# Tuning an antibody against a DUF3848 protein

The target was a DUF3848 domain-containing protein from Roseburia inulinivorans.

Target sequence: MVELYEKIKDCCELELTRRDHQLVKNVKQLIPDIMEFTNMILEPSNFDCDTDMYDTLKAHHMGIIQDLMDGMDNQDEVLVMDSLYGGLLEFISLFLEESE

Starting antibody Fv, each chain numbered sequentially: VH: QVQLVESGGGVVQPGRSLRLSCAASGFTISDYGMHWVRQAPGKGLEWVALITSIDDDQYYSDSVKGRFTISRDNSKNTLYLQLKSLRPDDTAVYYCVGQLYDDEGIVESHWGQGTLVTVSS VL: DIQMTQSPSSLSASIGDRVTITCRASRHVYRGVNWYQHKPGRAPKLLIYEASRLHAGVPSRFSGSGSGTDFTFTISSLQPEDFATYYCQQDVYAPHAFGGGTKVDIK

Co-folded model of the target and the binder:
Amino acid sequence: MVELYEKIKDCCELELTRRDHQLVKNVKQLIPDIMEFTNMILEPSNFDCDTDMYDTLKAHHMGIIQDLMDGMDNQDEVLVMDSLYGGLLEFISLFLEESE
Amino acid sequence: QVQLVESGGGVVQPGRSLRLSCAASGFTISDYGMHWVRQAPGKGLEWVALITSIDDDQYYSDSVKGRFTISRDNSKNTLYLQLKSLRPDDTAVYYCVGQLYDDEGIVESHWGQGTLVTVSS
Amino acid sequence: DIQMTQSPSSLSASIGDRVTITCRASRHVYRGVNWYQHKPGRAPKLLIYEASRLHAGVPSRFSGSGSGTDFTFTISSLQPEDFATYYCQQDVYAPHAFGGGTKVDIK
């Protein structure tokens, strides 16, 4: 989970510093890891919170993933960056703080 | 002595084609993101096109997409812009731009003095 | 496409004045905003990049700030050579949109 966080962060920050417009190409390499994380989220037994909280977390994550896939399909760097750097990275960080 | 020199501007009729060239000296264009930026009379700067230093990927403004083609010849250290299906609102001074980024942002930003394209009947 | 809304479109100021120009991006562009100076008959000149970083050789009276969508460019003490049109530009996403420009005239 920390490893996925850093991979996403480094991928987004590389684009934000180099301006080479390789974001969609580079994110394709992360999709398997992002889907593995998504599978972990979709498994309710991985969580010890109430049903309402879990449903909220799941819905939020799936909204981020839908936006990411739409951005990838349309070569939309704005949507891909917003989904990853603004969305998924923040979502993953919630679990890093709890693991302390 | 870094220099970018545009050429190939002139007066052309609507619907015709033109090719702009930009000869670079003092740096190697293959290492740079190369851009075209234009300014129509009495208007502001408009970004037109980019060819990236990695993979030579090309990006265009919506106003020129499908009509203009950016390219470069690294052996001649020269950037090109092929202008097709020209319209009167393509009338502008066209600037050649080379930019180099590092992990802190723009290290180098080089601009030519521009070449005038006039599209009129 | 990202829209860059720059204001004011023009201003008049006296030598020594503090001049402030703003630019708003229609979407979050992080710190990827540049500021250019353009004088008629000359090529545009990069002043500020990454919202706040001074490009090499640019006088320290020029500064920039902001992140996300709201950006500010300041000339702390206007000089006679600062008569120009100033443009913001975002360079995070293609198209690399410019703002509409701000013409700075001396009173």

All structures and binding effects here were predicted by computer, not measured.

## Step 1: heavy Ile54 to Asn, Tyr101 to Asp, Asp103 to His; light Tyr93 to Arg

Heavy Ile54 rested against target Asp20 and Gln22, heavy Tyr101 against Arg18 and Arg19, and light Tyr93 against Glu77, Val78 and Met81. Heavy Asp103 grazed target Thr17.

The variant was predicted to bind far more weakly than the starting design, which remained the reference. No reliable complex emerged, perhaps because three large packing residues had become polar or charged at once.

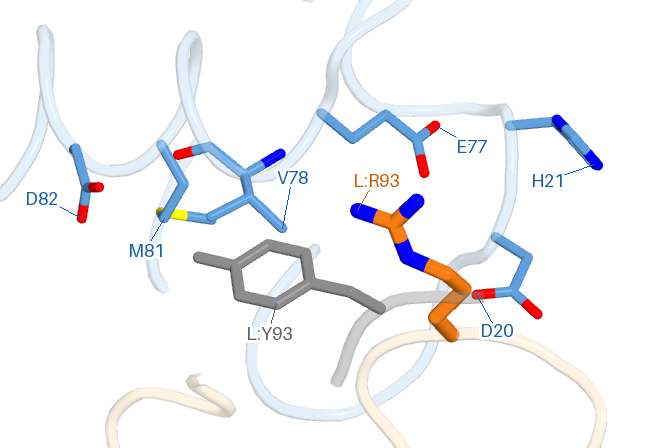
Light Tyr93 to Arg near target Glu77, Val78 and Met81, with the old side chain gray, the new one orange and target residues blue. The close-ups each come from a single predicted structure, whose polar contacts are dashed; some don't hold up in repeat predictions, and the text doesn't count them.

## Step 2: heavy Tyr101 to Glu; light Val92 to Glu, His96 to Leu

Heavy Tyr101 lay against target Arg18 and Arg19. Light Val92 skimmed several target residues, including Glu15 and Glu77, while light His96 hydrogen-bonded to His21.

These substitutions pushed predicted binding sharply downward, left no dependable pose and were dropped. Light Glu92 may have been repelled by the target's glutamates.

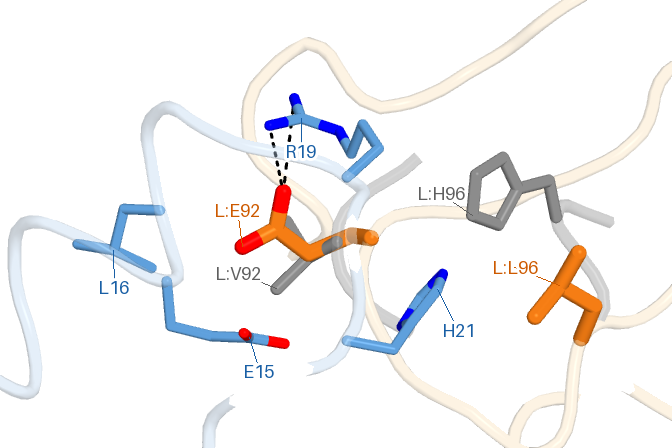
Light Val92 to Glu and His96 to Leu beside target Glu15, Leu16, Arg19 and His21.

## Step 3: light Arg31 to Lys, Tyr93 to Phe, His96 to Ser

Light Arg31 had no lasting contact, Tyr93 covered target Glu77, Val78 and Met81, and light His96 held target His21.

This variant bound more tightly in the prediction and became the reference. Light Phe93 kept the same partners, suggesting the ring mattered more than the hydroxyl. Light Lys31 brushed target Arg19, and light Ser96 let go of His21, which heavy Leu50 and Thr52 now contacted. Light Val92 reached target Leu16, but light Glu50 lost its salt bridge to Arg19. These mixed changes did not clearly explain the gain.

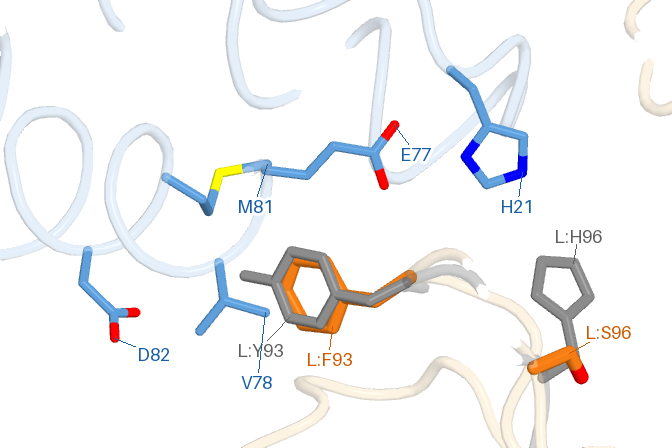
Light Tyr93 to Phe and His96 to Ser with target His21, Glu77, Val78 and Met81.

## Step 4: heavy Asp55 to Glu, Tyr101 to Trp, Glu104 to Arg

Heavy Asp55 formed a salt bridge with target Lys25. Heavy Tyr101 lay along Arg18 and Arg19, hydrogen-bonding to the latter, and heavy Glu104 grazed Thr17.

The modelled result was a loss in affinity, so the reference stood. Heavy Arg104 still only grazed the target, Trp101 kept the packing without the hydrogen bond, and Glu55 lost the salt bridge. Glutamate's extra carbon probably misplaced the charge.

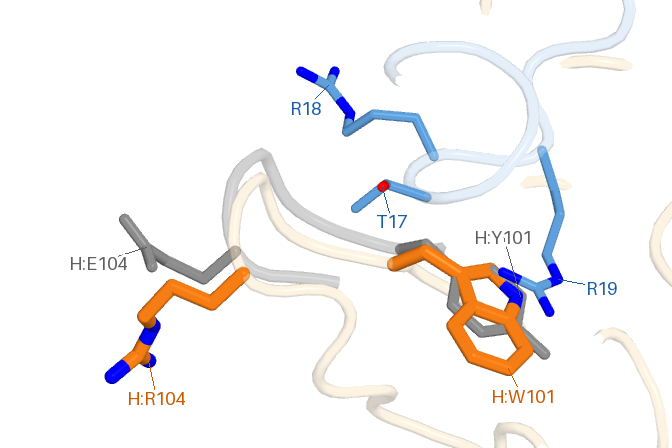
Heavy Tyr101 to Trp and Glu104 to Arg near target Thr17, Arg18 and Arg19.

## Step 5: heavy Ser53 to Ile; light Phe93 to Tyr

Heavy Ser53 just reached target Asp20, and light Phe93 sat on Glu77, Val78 and Met81.

Once both were replaced, the computed interaction was essentially unaltered, and the reference stayed. Light Tyr93 covered the same patch. Heavy Ile53 settled against target Asp20 while heavy Ile54 left it, perhaps an even trade.

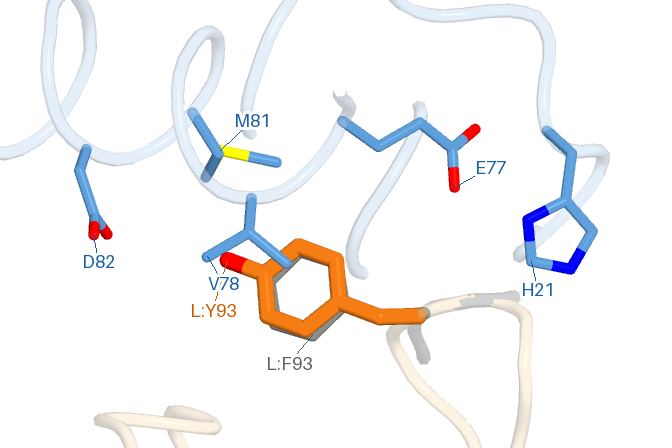
Light Phe93 to Tyr beside target Glu77, Val78 and Met81.

## Step 6: heavy Ser53 to Gly, Tyr59 to Ile; light Tyr30 to Phe, Ala94 to Pro

Heavy Ser53 brushed target Asp20, and heavy Tyr59 and light Ala94 flanked His21. Light Ala94's backbone also hydrogen-bonded to target Glu77. Light Tyr30 covered target Leu16, Met81 and Tyr85 and hydrogen-bonded to Asp82.

According to the prediction, this variant bound worse, and it was set aside. Heavy Gly53 and Ile59 made no lasting contact. Light Phe30 and Pro94 kept their packing but lost both hydrogen bonds, as phenylalanine lacks a hydroxyl and proline a backbone NH. Any of these losses could have contributed.

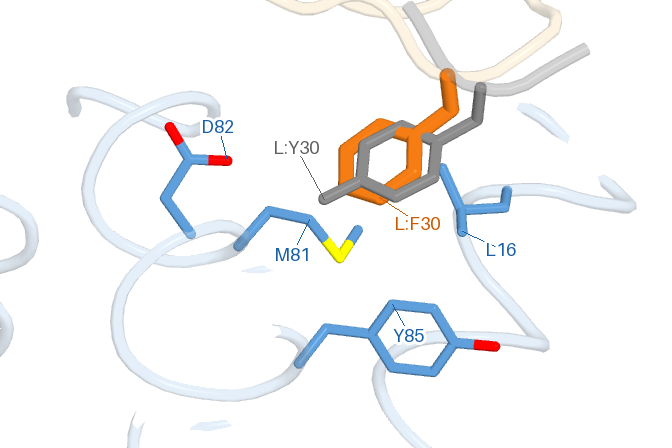
Light Tyr30 to Phe among target Leu16, Met81, Asp82 and Tyr85.

## Step 7: heavy Asp57 to Glu; light Glu50 to Thr, Asp91 to Tyr

Heavy Asp57 paired with target Lys25. Light Asp91 formed a salt bridge with target Arg19, which light Glu50 also approached.

The variant was expected to bind far more weakly and was discarded. It had no trustworthy pose, plausibly because target Arg19 had lost both acidic neighbours.

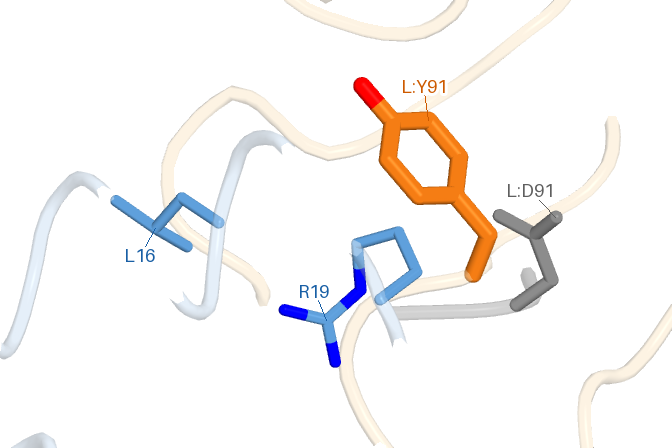
Light Asp91 to Tyr near target Leu16 and Arg19.

## Step 8: heavy Leu50 to Ile, Tyr101 to Glu; light Arg27 to Phe

Heavy Leu50 leaned on target His21, heavy Tyr101 on Arg18 and Arg19, and light Arg27 on Val78.

Predicted binding fell steeply, with no convincing complex, so the reference held. An acid at heavy 101 had now accompanied three collapses, hinting that opposite charge could not replace a ring against these arginines.

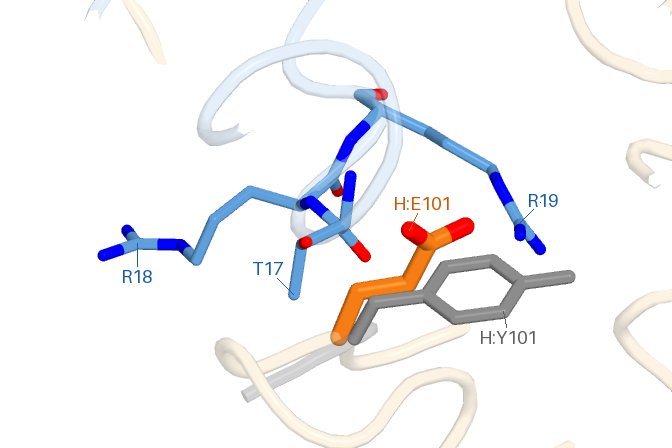
Heavy Tyr101 to Glu, overlaid on the earlier pose, with target Thr17, Arg18 and Arg19.

## Step 9: heavy Thr28 to Ser, Ile106 to Thr; light Phe93 to Tyr, Ser96 to His

Only light Phe93 had steady contacts, with target Glu77, Val78 and Met81.

The modelled antibody held the target more tightly and became the reference. Light Tyr93 kept those contacts, light His96 again packed against and hydrogen-bonded to target His21, and light Glu50 regained its salt bridge to Arg19. These restored polar contacts may have outweighed losses at light Arg27, Tyr30 and Val92. Heavy Ser28 and Thr106 had no steady contacts to reveal their role.

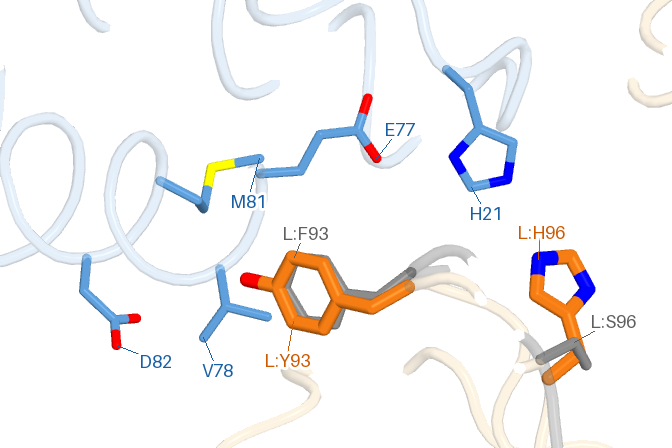
Light Phe93 to Tyr and Ser96 to His with target His21, Glu77, Val78 and Met81.

## Step 10: heavy Thr52 to Tyr, Tyr59 to Ala; light Tyr30 to Asn, Glu50 to Leu

Both heavy residues touched target His21. Light Tyr30 covered target Leu16, Met81 and Tyr85, and light Glu50 paired with Arg19.

The prediction was a large loss in affinity, and the variant was dropped. No reliable pose was found; removing two rings and a salt-bridging acid was probably too much.

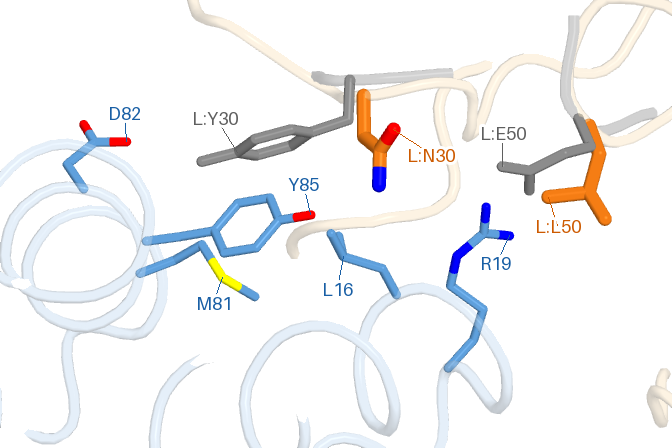
Light Tyr30 to Asn and Glu50 to Leu, overlaid on the earlier pose, near target Leu16, Arg19, Met81 and Tyr85.

## Step 11: heavy Ser53 to Ile, Tyr59 to Leu

Heavy Ser53 now had no steady contact, while heavy Tyr59 rested on target His21.

With these introduced, the computed interaction strengthened, giving a new reference. Heavy Leu59 kept the His21 contact, which isoleucine had lost in step 6. Heavy Ile53 and Thr52 packed against target Asp20, heavy Ile53 and Ile54 made backbone hydrogen bonds to it, and heavy Asp57 hydrogen-bonded to Gln22. The CDR-H2 loop seemed better seated, though Ile53 had brought no gain in step 5 and could not take sole credit.

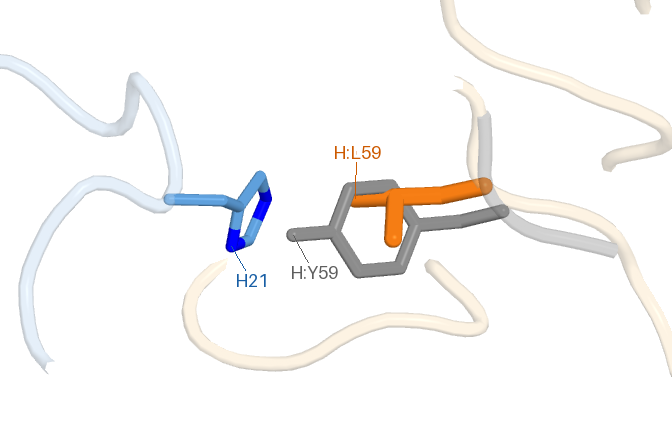
Heavy Tyr59 to Leu beside target His21.

## Step 12: heavy Leu100 to Asp; light Arg27 to Asn, Tyr30 to Ile

Heavy Leu100 skimmed target Arg18. Light Arg27 formed a salt bridge with target Asp82, and light Tyr30 covered Leu16, Met81 and Tyr85.

By the prediction, this variant bound far worse, so it was not kept. It lacked a credible pose, possibly because both CDR-L1 holds on the target's helices had been weakened.

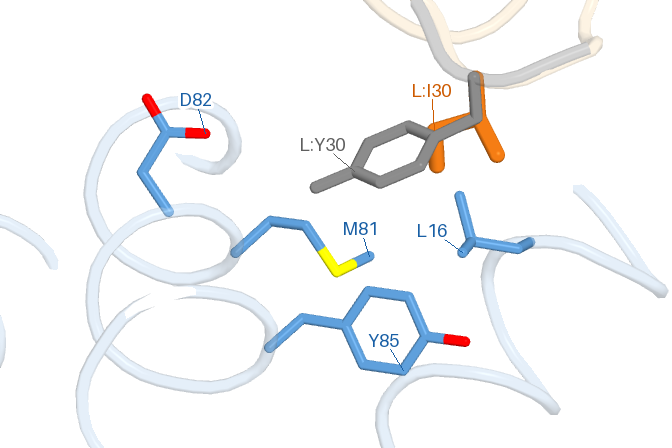
Light Tyr30 to Ile, overlaid on the earlier pose, among target Leu16, Met81, Asp82 and Tyr85.

## Step 13: heavy Ile53 to Glu, Asp55 to Glu

Heavy Ile53 held target Asp20 through packing and a backbone hydrogen bond, and heavy Asp55 paired with Lys25.

Weaker binding was predicted, and the reference remained. Heavy Glu53 only brushed target Arg18 and Asp20, perhaps repelled by the latter. Heavy Glu55 again failed to form the salt bridge.

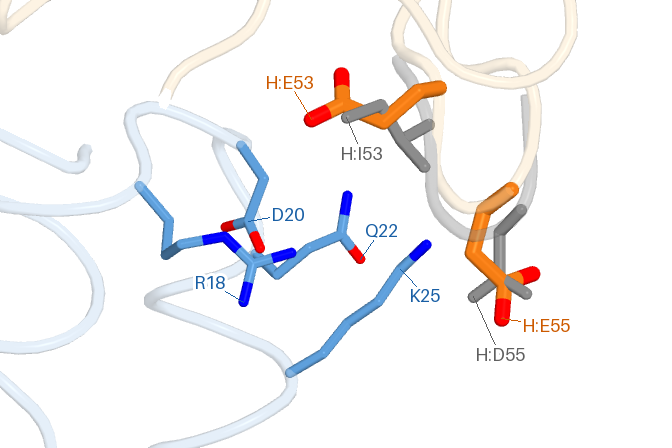
Heavy Ile53 to Glu and Asp55 to Glu near target Arg18, Asp20, Gln22 and Lys25.

## Step 14: heavy Leu50 to Tyr, Asp55 to Phe, Tyr101 to Phe

Heavy Leu50 grazed target His21, and heavy Asp55 paired with Lys25. Heavy Tyr101 lay along Arg18 and Arg19, with a backbone hydrogen bond to Arg18.

These changes drove predicted binding far down and were discarded. No dependable complex formed. Heavy Phe55 could not pair with a lysine, and heavy Tyr50 may have crowded the interface.

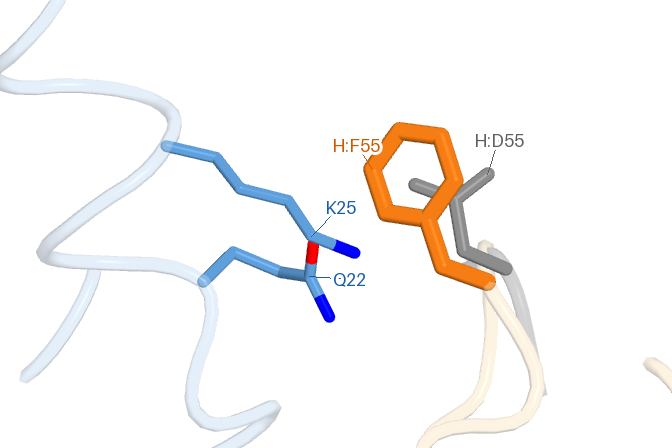
Heavy Asp55 to Phe, overlaid on the earlier pose, beside target Gln22 and Lys25.

## Step 15: heavy Ile54 to Glu, Tyr101 to Phe; light Gly32 to Ser, Ala94 to Val

Heavy Ile54 packed against target Gln22, with backbone hydrogen bonds to it and Asp20. Heavy Tyr101 held Arg18 and Arg19. Light Gly32 brushed target Arg19, and light Ala94 brushed His21.

The modelled variant bound more loosely and was not kept. Light Ser32 stayed marginal and light Val94 packed against target His21. However, heavy Glu54 and Phe101 lost the hydrogen bonds to Gln22 and Arg18 respectively, and light Glu50 lost its salt bridge, which together probably outweighed the added packing.

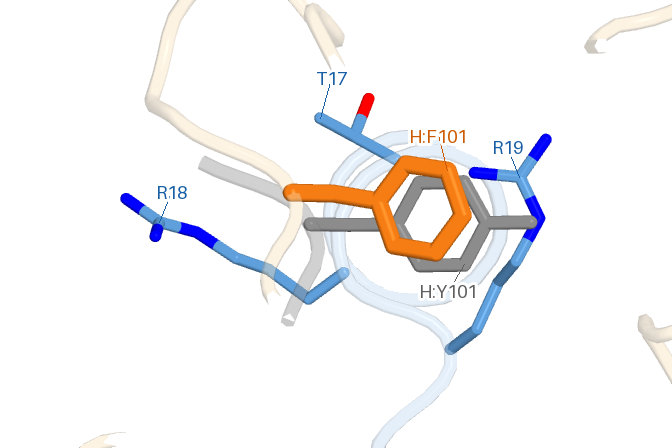
Heavy Tyr101 to Phe near target Thr17, Arg18 and Arg19.

## The final design

The best design came from step 11, with a confidently modelled interface and far better predicted binding than the start. It carried heavy Ser28, Ile53, Leu59 and Thr106, plus light Lys31.

Final sequence: VH: QVQLVESGGGVVQPGRSLRLSCAASGFSISDYGMHWVRQAPGKGLEWVALITIIDDDQLYSDSVKGRFTISRDNSKNTLYLQLKSLRPDDTAVYYCVGQLYDDEGTVESHWGQGTLVTVSS VL: DIQMTQSPSSLSASIGDRVTITCRASRHVYKGVNWYQHKPGRAPKLLIYEASRLHAGVPSRFSGSGSGTDFTFTISSLQPEDFATYYCQQDVYAPHAFGGGTKVDIK

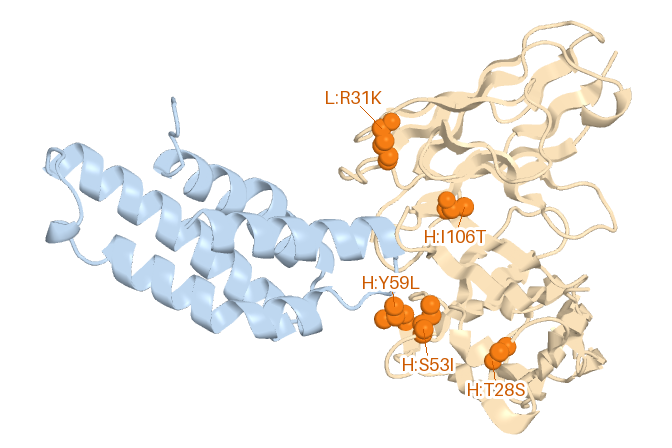
The final complex, with the target pale blue, the binder pale orange and side chains differing from the start as orange spheres.

## What this target wants

No substitution was tested alone, so these preferences are inferences.

The predictions favor acids facing the target's positive charges: light Glu50 and Asp91 at Arg19, heavy Asp103 at Arg18, and heavy Asp55 and Asp57 at Lys25. Light Arg27 supplies the opposite pairing with target Asp82.

They also favor rings for packing: tyrosine at heavy 101 along target Arg18 and Arg19, tyrosine at light 30 over Leu16, Met81 and Tyr85, and tyrosine or phenylalanine at light 93 over Glu77, Val78 and Met81. The target's Asp20 to Gln22 loop suits heavy Thr52, Ile53, Ile54 and Leu59, with light His96 hydrogen-bonding to His21.

The predictions argue against replacing heavy Tyr101, especially with an acid, lengthening heavy Asp55, putting acids at heavy 53 or 54, removing the ring at light 30, or stripping the acids around target Arg19.